User: The target is an FHA domain-containing protein from Selenomonadaceae.

Target sequence: MPIMEKQHFGKVQIVEGLDKGMKVEVGSKRINIGRRESNELPLTDMNTSRLHAYVIYEEGNHVLHDAKSLNGTYVNGHRITRKILCSGDRIKVGNTIILYEVN

Starting nanobody, numbered sequentially along the chain: QVQLQESGGGLVQAGDSLRLSCTTSGSTSGIERNGWFRQAPGEEREFGASILRSGKTFYADSVKGRFTISRDNAKNTVYLQMNSLKAEDTAVYYCAAIEEIEYGGGKLIIYWGQGTQVTVSS

The predicted pose of the binder on its target:
Amino acid sequence: MPIMEKQHFGKVQIVEGLDKGMKVEVGSKRINIGRRESNELPLTDMNTSRLHAYVIYEEGNHVLHDAKSLNGTYVNGHRITRKILCSGDRIKVGNTIILYEVN
Amino acid sequence: QVQLQESGGGLVQAGDSLRLSCTTSGSTSGIERNGWFRQAPGEEREFGASILRSGKTFYADSVKGRFTISRDNAKNTVYLQMNSLKAEDTAVYYCAAIEEIEYGGGKLIIYWGQGTQVTVSS
Repeated sequence: MPIMEKQHFGKVQIVEGLDKGMKVEVGSKRINIGRRESNELPLTDMNTSRLHAYVIYEEGNHVLHDAKSLNGTYVNGHRITRKILCSGDRIKVGNTIILYEVN
Repeated sequence: QVQLQESGGGLVQAGDSLRLSCTTSGSTSGIERNGWFRQAPGEEREFGASILRSGKTFYADSVKGRFTISRDNAKNTVYLQMNSLKAEDTAVYYCAAIEEIEYGGGKLIIYWGQGTQVTVSS
């Protein structure tokens, strides 16, 4: 069987907040988001939970989950517990705004 | 208490390199992350680069490939090597140390240096 090469399907980039400019590629690997340093997207935002949200790859889509955060997770201004991400979606956690884009 | 002091800023020409240093004094055992941020006139302070306790690094897209963050734990010093400088890199550069306090629910404390001016003339 051929060895499947890991591919990057998109990115999350911080567009507002203290961490503005930080970018992480999003592929099939789970991306944890929040204050904890071991997260794939570690924030310095005091208004986020240690594990605030996460992105998983599921059935051809990147799916954002709120991880029972204290302040909630928002996409395009709407609070969510789970959302299939679309390119251009703006994710708000605490005071941080993250732009999701598909390559 | 944690105190940070930057050095190494100055006036350089486009295409030049510059190395910033940030020396940390005080109690450093709780510092989990170090970073460099910058603020251009009339703009908000923005992320440049960070290095975690594990040694993992992150870079803003605007500096990736040109800037390198590193740390010398024996000297309690964090460096920012800035290569191929452009006029748009002109800013006050601030080092930061981020401490997580595990007691009381894992709050973050951010310590800032006073800043060092970097000016890149074209």

Reply: The structures and binding effects here are model predictions, so experiments might show something different.

User: What happens when the nanobody's Phe58, in CDR2, changes to Trp?

Reply: Predicted affinity is much lower than for the starting design, our reference. Phe58 rests against the target's Met22 and Pro42, whereas the Trp variant has no reliably modelled binding position. The larger ring may suit this nonpolar patch less well.

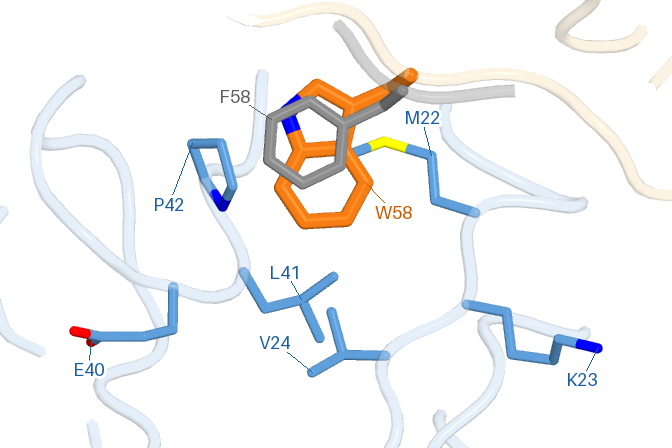
Phe58 to Trp, with the old side chain gray, the new one orange and target residues, including Met22 and Pro42, blue. Throughout, dashed lines are the polar contacts of just the one model drawn; only those that persist from model to model count as bonds in the text.

User: What about Ser50 to Asp and Phe58 to Tyr in CDR2, with Ile98 to Phe in CDR3?

Reply: This variant comes out far behind in the prediction. In the reference, Ser50 grazes the target's Met22, Phe58 covers Met22 and Pro42, and Ile98 meets Thr44. The variant yields no dependable complex. A charge beside methionine could be costly, but no substitution can be singled out.

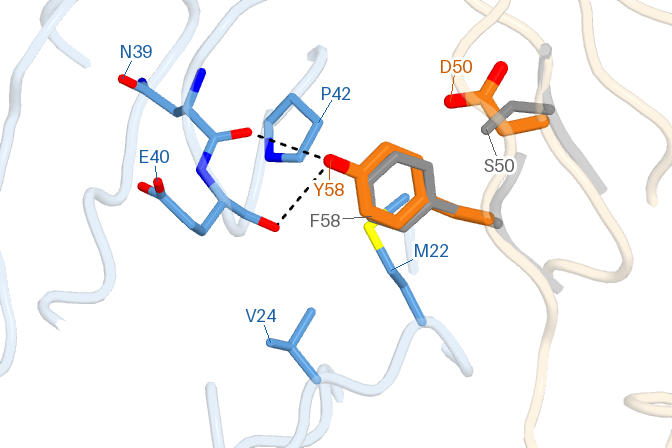
Phe58 to Tyr and Ser50 to Asp, with target Met22, Val24 and Pro42.

User: And Glu32 to Asp, in CDR1?

Reply: It is a better predicted binder and becomes the reference. Glu32 lies against the target's Glu37, bringing negative charges close together. The shorter Asp keeps the contact without that close approach, which probably eases repulsion. In CDR3, Glu102 gains a salt bridge to target Arg50, and Ile110 takes over from Ile98 against target Thr44.

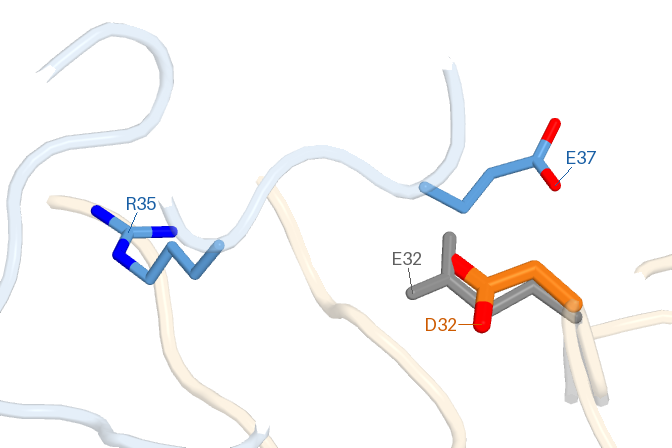
Glu32 to Asp, with target Arg35 and Glu37.

User: How does Ile98 to Leu fare?

Reply: It underperforms in silico. Ile98 only brushes the target's Thr44 in this reference. Leu packs against it, but the binder's Ile110 loses its own contact there. The differently branched side chain may simply trade one contact for a less useful one.

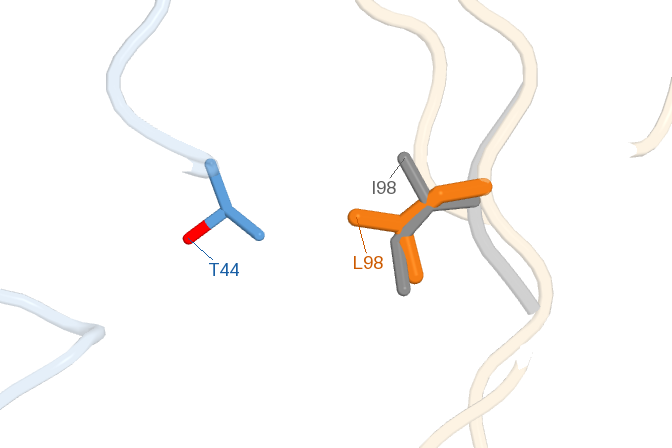
Ile98 to Leu, with target Thr44.

User: Suppose Asp32 goes to Arg, Leu52 to His in CDR2, and Glu100 to Gly in CDR3.

Reply: Predicted affinity is far lower, and the nanobody cannot be placed with confidence. In the reference, Asp32 touches the target's Glu37, Leu52 lies on Glu37 and Pro42, and Glu100 forms salt bridges with Arg35 and Arg50. Arg might seem a natural partner for Glu37, but any benefit could be hidden by the other changes, including loss of the acid at 100.

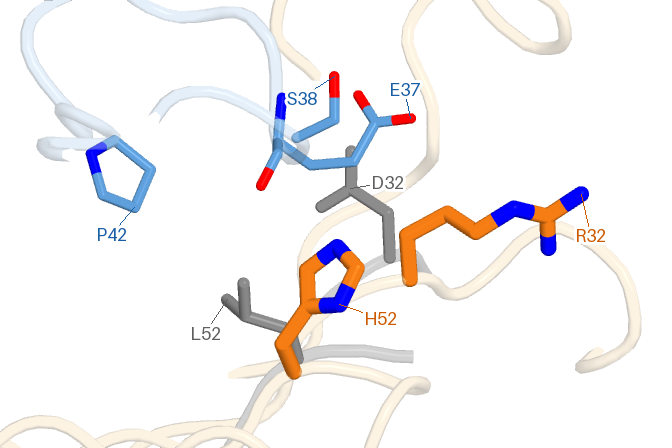
Leu52 to His and Asp32 to Arg, with target Glu37, Ser38 and Pro42.

User: What does Glu99 to Ala do, in CDR3?

Reply: It comes out ahead in the prediction and is carried forward. Neither side chain contacts the target consistently, so the effect is probably indirect, perhaps through loop shape. The binder's Ile98 now meets target Thr44, Lys107 meets Met46, and the Gly106 backbone hydrogen-bonds to Arg35. Salt bridges are lost from Glu100 to target Arg35 and from Glu102 to Arg50.

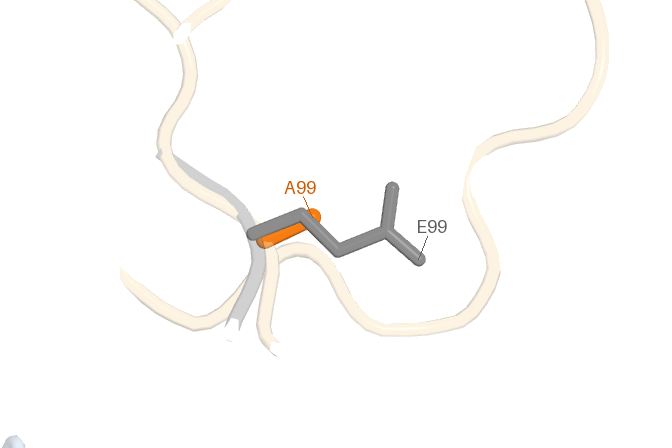
Glu99 to Ala, with no target residue near enough to be drawn.

User: Next, Arg33 to Gly in CDR1?

Reply: This is a much poorer predicted binder, with no credible bound arrangement. Arg33 hydrogen-bonds to the backbone of the target's Arg35 and Leu43 and leans on Glu37. Glycine has no side chain to do either, which suggests an anchor has been removed.

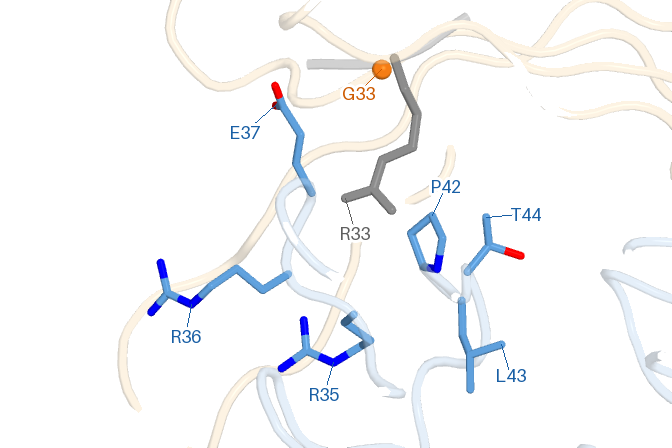
Arg33 to Gly, with target Arg35, Glu37 and Leu43.

User: Take three CDR2 substitutions together: Leu52 to Tyr, Arg53 to Lys and Phe58 to Tyr.

Reply: The variant underperforms badly in silico. Tyr52 keeps Leu's contact with target Glu37 and adds Pro42, while Tyr58 gives up Val24 but hydrogen-bonds to the Glu37 backbone. Lys53 lacks the backbone hydrogen bond that Arg53 makes to Glu37. In CDR1, Asp32 and Arg33 come away from target Glu37, and Arg33 loses its bond to Arg35. That disturbance may outweigh the new contacts.

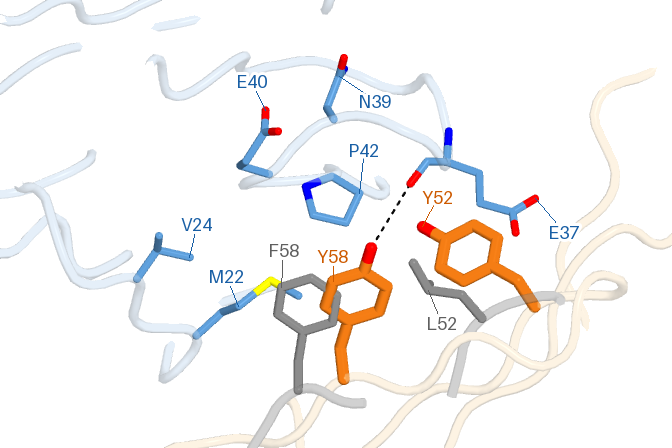
Phe58 to Tyr and Leu52 to Tyr, with target Met22, Val24, Glu37 and Pro42.

User: How about Asp32 to Tyr, with Gly106 to Glu and Ile110 to His in CDR3?

Reply: The prediction puts it far behind. Tyr32 still touches target Glu37, Glu106 trades a backbone bond to Arg35 for a salt bridge with Arg50, and His110 sits more firmly on Thr44. However, the binder's Arg33 leaves target Arg35, Glu37 and Leu43 for Asp19 and the Pro42 backbone. Its displacement is a plausible cause, though the substitution responsible is unclear.

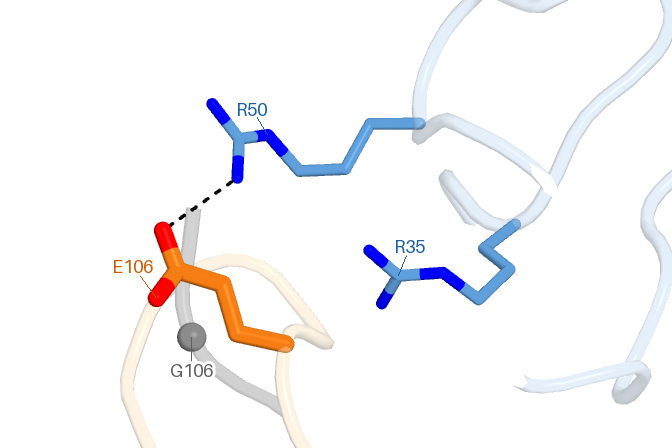
Gly106 to Glu, with target Arg35 and Arg50.

User: And Arg33 to Thr?

Reply: Predicted affinity is much lower, and no trustworthy complex emerges. Thr can donate a hydrogen bond, but it is probably too short to reach the backbone of target Arg35 and Leu43 as Arg does.

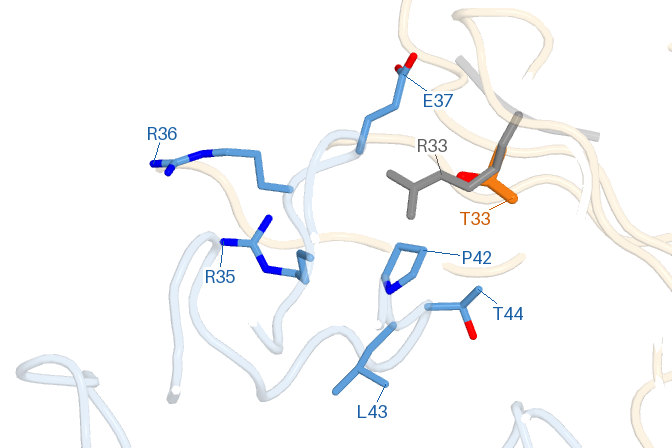
Arg33 to Thr, with target Arg35, Glu37 and Leu43.

User: What of Lys56 to Arg in CDR2, with Glu100 to Asp and Lys107 to Ile in CDR3?

Reply: This variant outperforms the reference in silico and replaces it. Lys56 hardly reaches the target's Glu40, whereas Arg packs against it and hydrogen-bonds to the backbone of Asn39 and Glu40. Asp100 forms salt bridges with both target Arg35 and Arg50, where Glu reaches only Arg50, and Glu102 regains its bridge to Arg50. Ile107 gives up Lys's contact with target Met46, and Gly106 loses its bond to Arg35. The added polar contacts may explain the gain, but the credit cannot be divided.

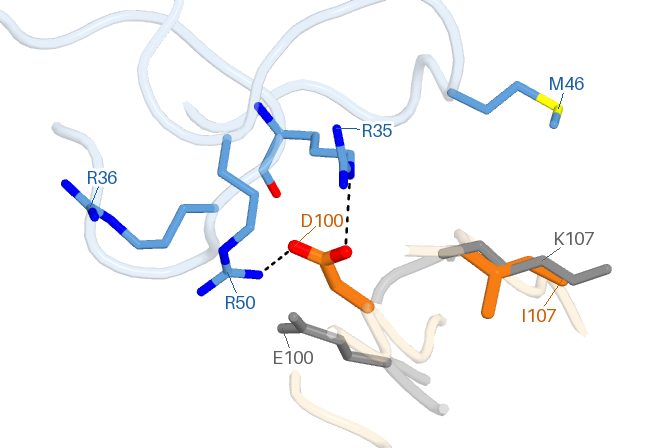
Glu100 to Asp and Lys107 to Ile, with target Arg35, Met46 and Arg50.

User: What does Arg33 to Tyr give?

Reply: A far poorer predicted binder, whose placement on the target is uncertain. Tyr offers bulk and a hydroxyl, but lacks the flexible, charged guanidinium group that bonds to the backbone of target Arg35 and Leu43. Size alone seems insufficient here.

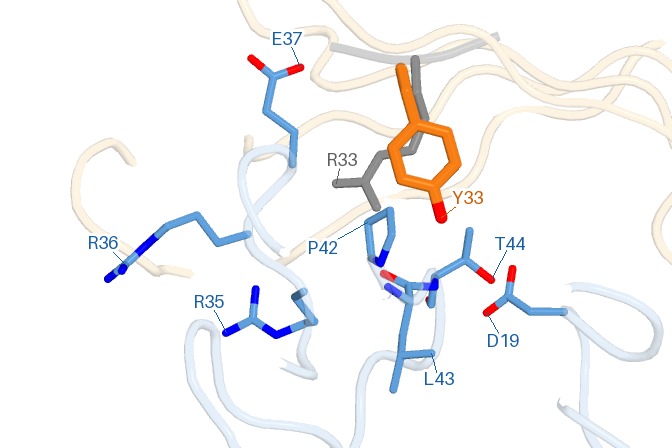
Arg33 to Tyr, with target Asp19, Arg35, Glu37 and Leu43.

User: What if Asp100 goes back to Glu?

Reply: Predicted affinity is about the same, so the reference keeps Asp. Both acids form salt bridges with target Arg35 and Arg50. Glu packs less on Arg35, but the binder's Gly106 and Leu108 regain contact with it. Charge appears to matter more than length, suggesting that the earlier gain owes more to Arg56, Ile107 or both.

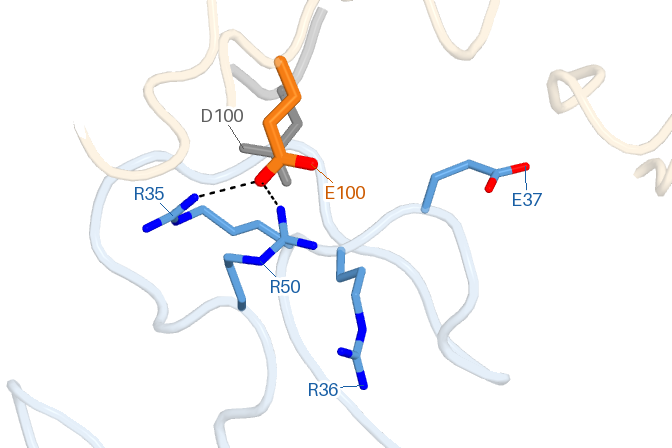
Asp100 to Glu, with target Arg35 and Arg50.

User: Consider Asp32 to Gln, Gly106 to Asp and Ile110 to Val.

Reply: Together they come out far behind in the prediction. Gln32 only skims target Glu37, the smaller Val110 loses Ile's packing on Thr44, and Asp106, like Gly, makes little contact. The binder's Arg33 also slips off target Glu37, and Arg56 stops packing on Glu40. The interface seems to loosen in several places.

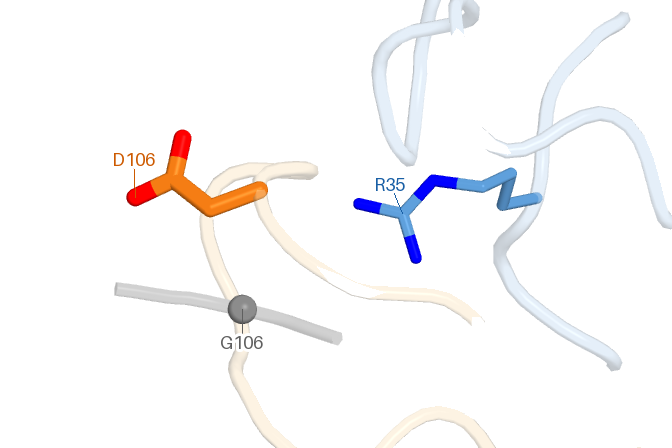
Gly106 to Asp, with target Arg35.

User: And Gly106 to Asp alone?

Reply: It is level with the reference in silico and is not adopted. Gly106 just grazes target Arg35, while Asp106 hydrogen-bonds to it through its backbone, with no evident benefit. This points toward Gln32, Val110 or the combination as the source of the previous drop.

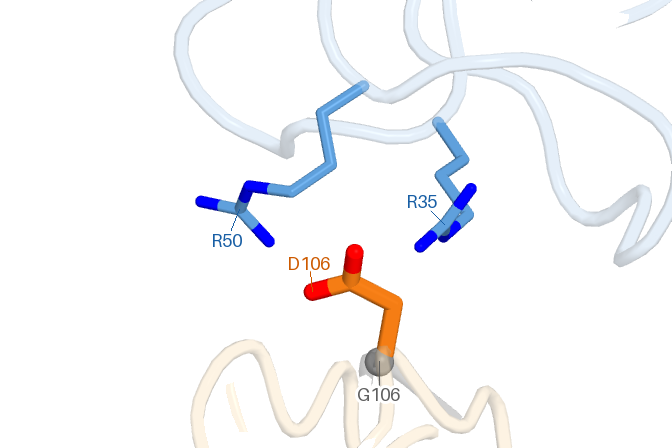
Gly106 to Asp, with target Arg35 and Arg50.

User: How about Ser54 to Gly in CDR2, with Phe58 to Trp and Asp100 to Asn?

Reply: Predicted affinity is far lower. Gly54 loses Ser's faint contact with target Glu37, and neutral Asn100 hydrogen-bonds to Arg35 but forfeits the salt bridges to Arg35 and Arg50. Trp58 touches more of the target than Phe, adding Glu40 and Leu41, yet the binder's Leu52 leaves Glu37 and Pro42, and Arg56 no longer packs on Glu40. The large ring may crowd its neighbours, and the lost charge could add to the cost.

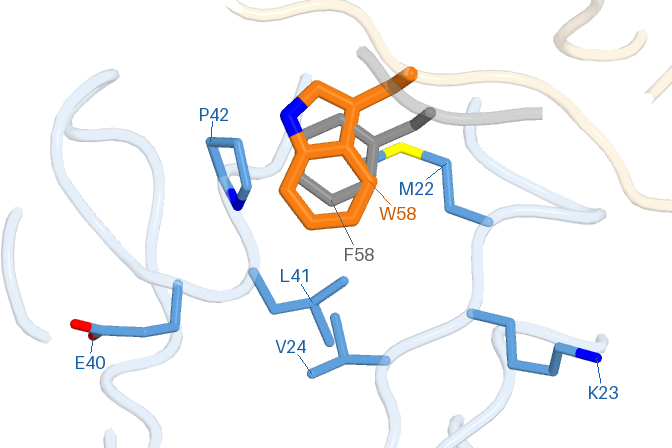
Phe58 to Trp, with target Met22, Val24, Glu40, Leu41 and Pro42.

User: What about Thr28 to Ile in CDR1, with Asp32 to Gln and Gly106 to Asp?

Reply: It underperforms by a wide margin in silico. Neither Thr28 nor Ile28 contacts the target steadily. Asp106 gains a salt bridge with target Arg50, but Gln32 makes only slight contact with Glu37, and the binder's Arg33 loses Glu37 and its bond to Leu43, bonding to the Pro42 backbone instead. Gln32 is the likeliest cause, since Asp106 alone is neutral and both Gln32 variants shift Arg33, but it is never tested alone.

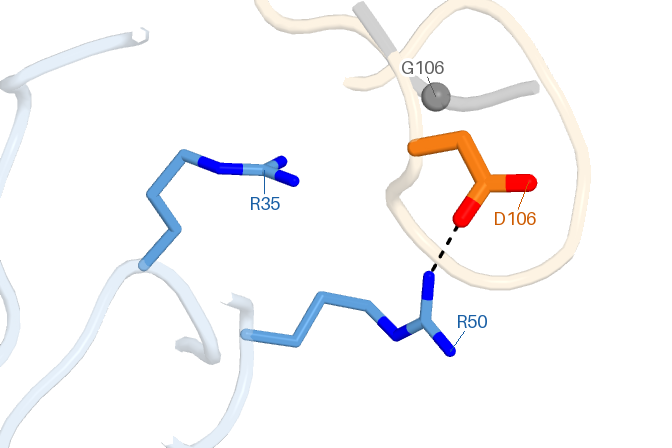
Gly106 to Asp, with target Arg35 and Arg50.

User: Which design is best overall?

Reply: It carries Glu32 to Asp, Lys56 to Arg, Glu99 to Ala, Glu100 to Asp and Lys107 to Ile. Its predicted affinity is far higher than the starting design's, and its interface is modelled with confidence.

Its sequence is: QVQLQESGGGLVQAGDSLRLSCTTSGSTSGIDRNGWFRQAPGEEREFGASILRSGRTFYADSVKGRFTISRDNAKNTVYLQMNSLKAEDTAVYYCAAIADIEYGGGILIIYWGQGTQVTVSS

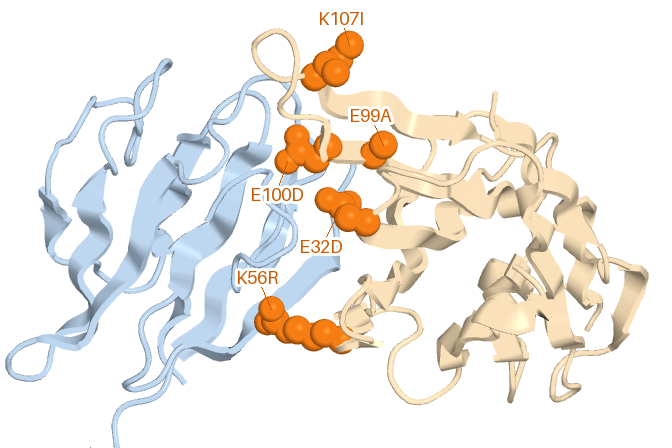
The final complex, with the target pale blue, the binder pale orange and side chains that differ from the start as orange spheres.

User: What does this target want from a binder?

Reply: The predictions favor Arg at binder position 33, bonding to the backbone of target Arg35 and Leu43, with a short Asp at 32 beside target Glu37. They favor Asp or Glu at 100 facing target Arg35 and Arg50, supported by Glu102, and Ala over Glu at 99. Arg56, which reaches the backbone of target Asn39 and Glu40, belongs to the best design, though its contribution is not isolated.

For packing, they favor Phe58 on target Met22, Val24 and Pro42, and Ile98 on Thr44. The binder's Leu52, Leu108 and Ile110 extend that packing. In the framework, Phe37 and Trp112 meet target Leu18, Phe47 meets Asp19 and Met22, and Asp61 pairs with Lys23, although none of these four is varied.

The predictions argue against replacing Arg33, putting Trp at 58 or putting Leu at 98. Less certainly, they disfavor longer side chains at 32 and removing the charge at 100. New contacts elsewhere do not appear to compensate when Arg33 is pulled from its backbone partners.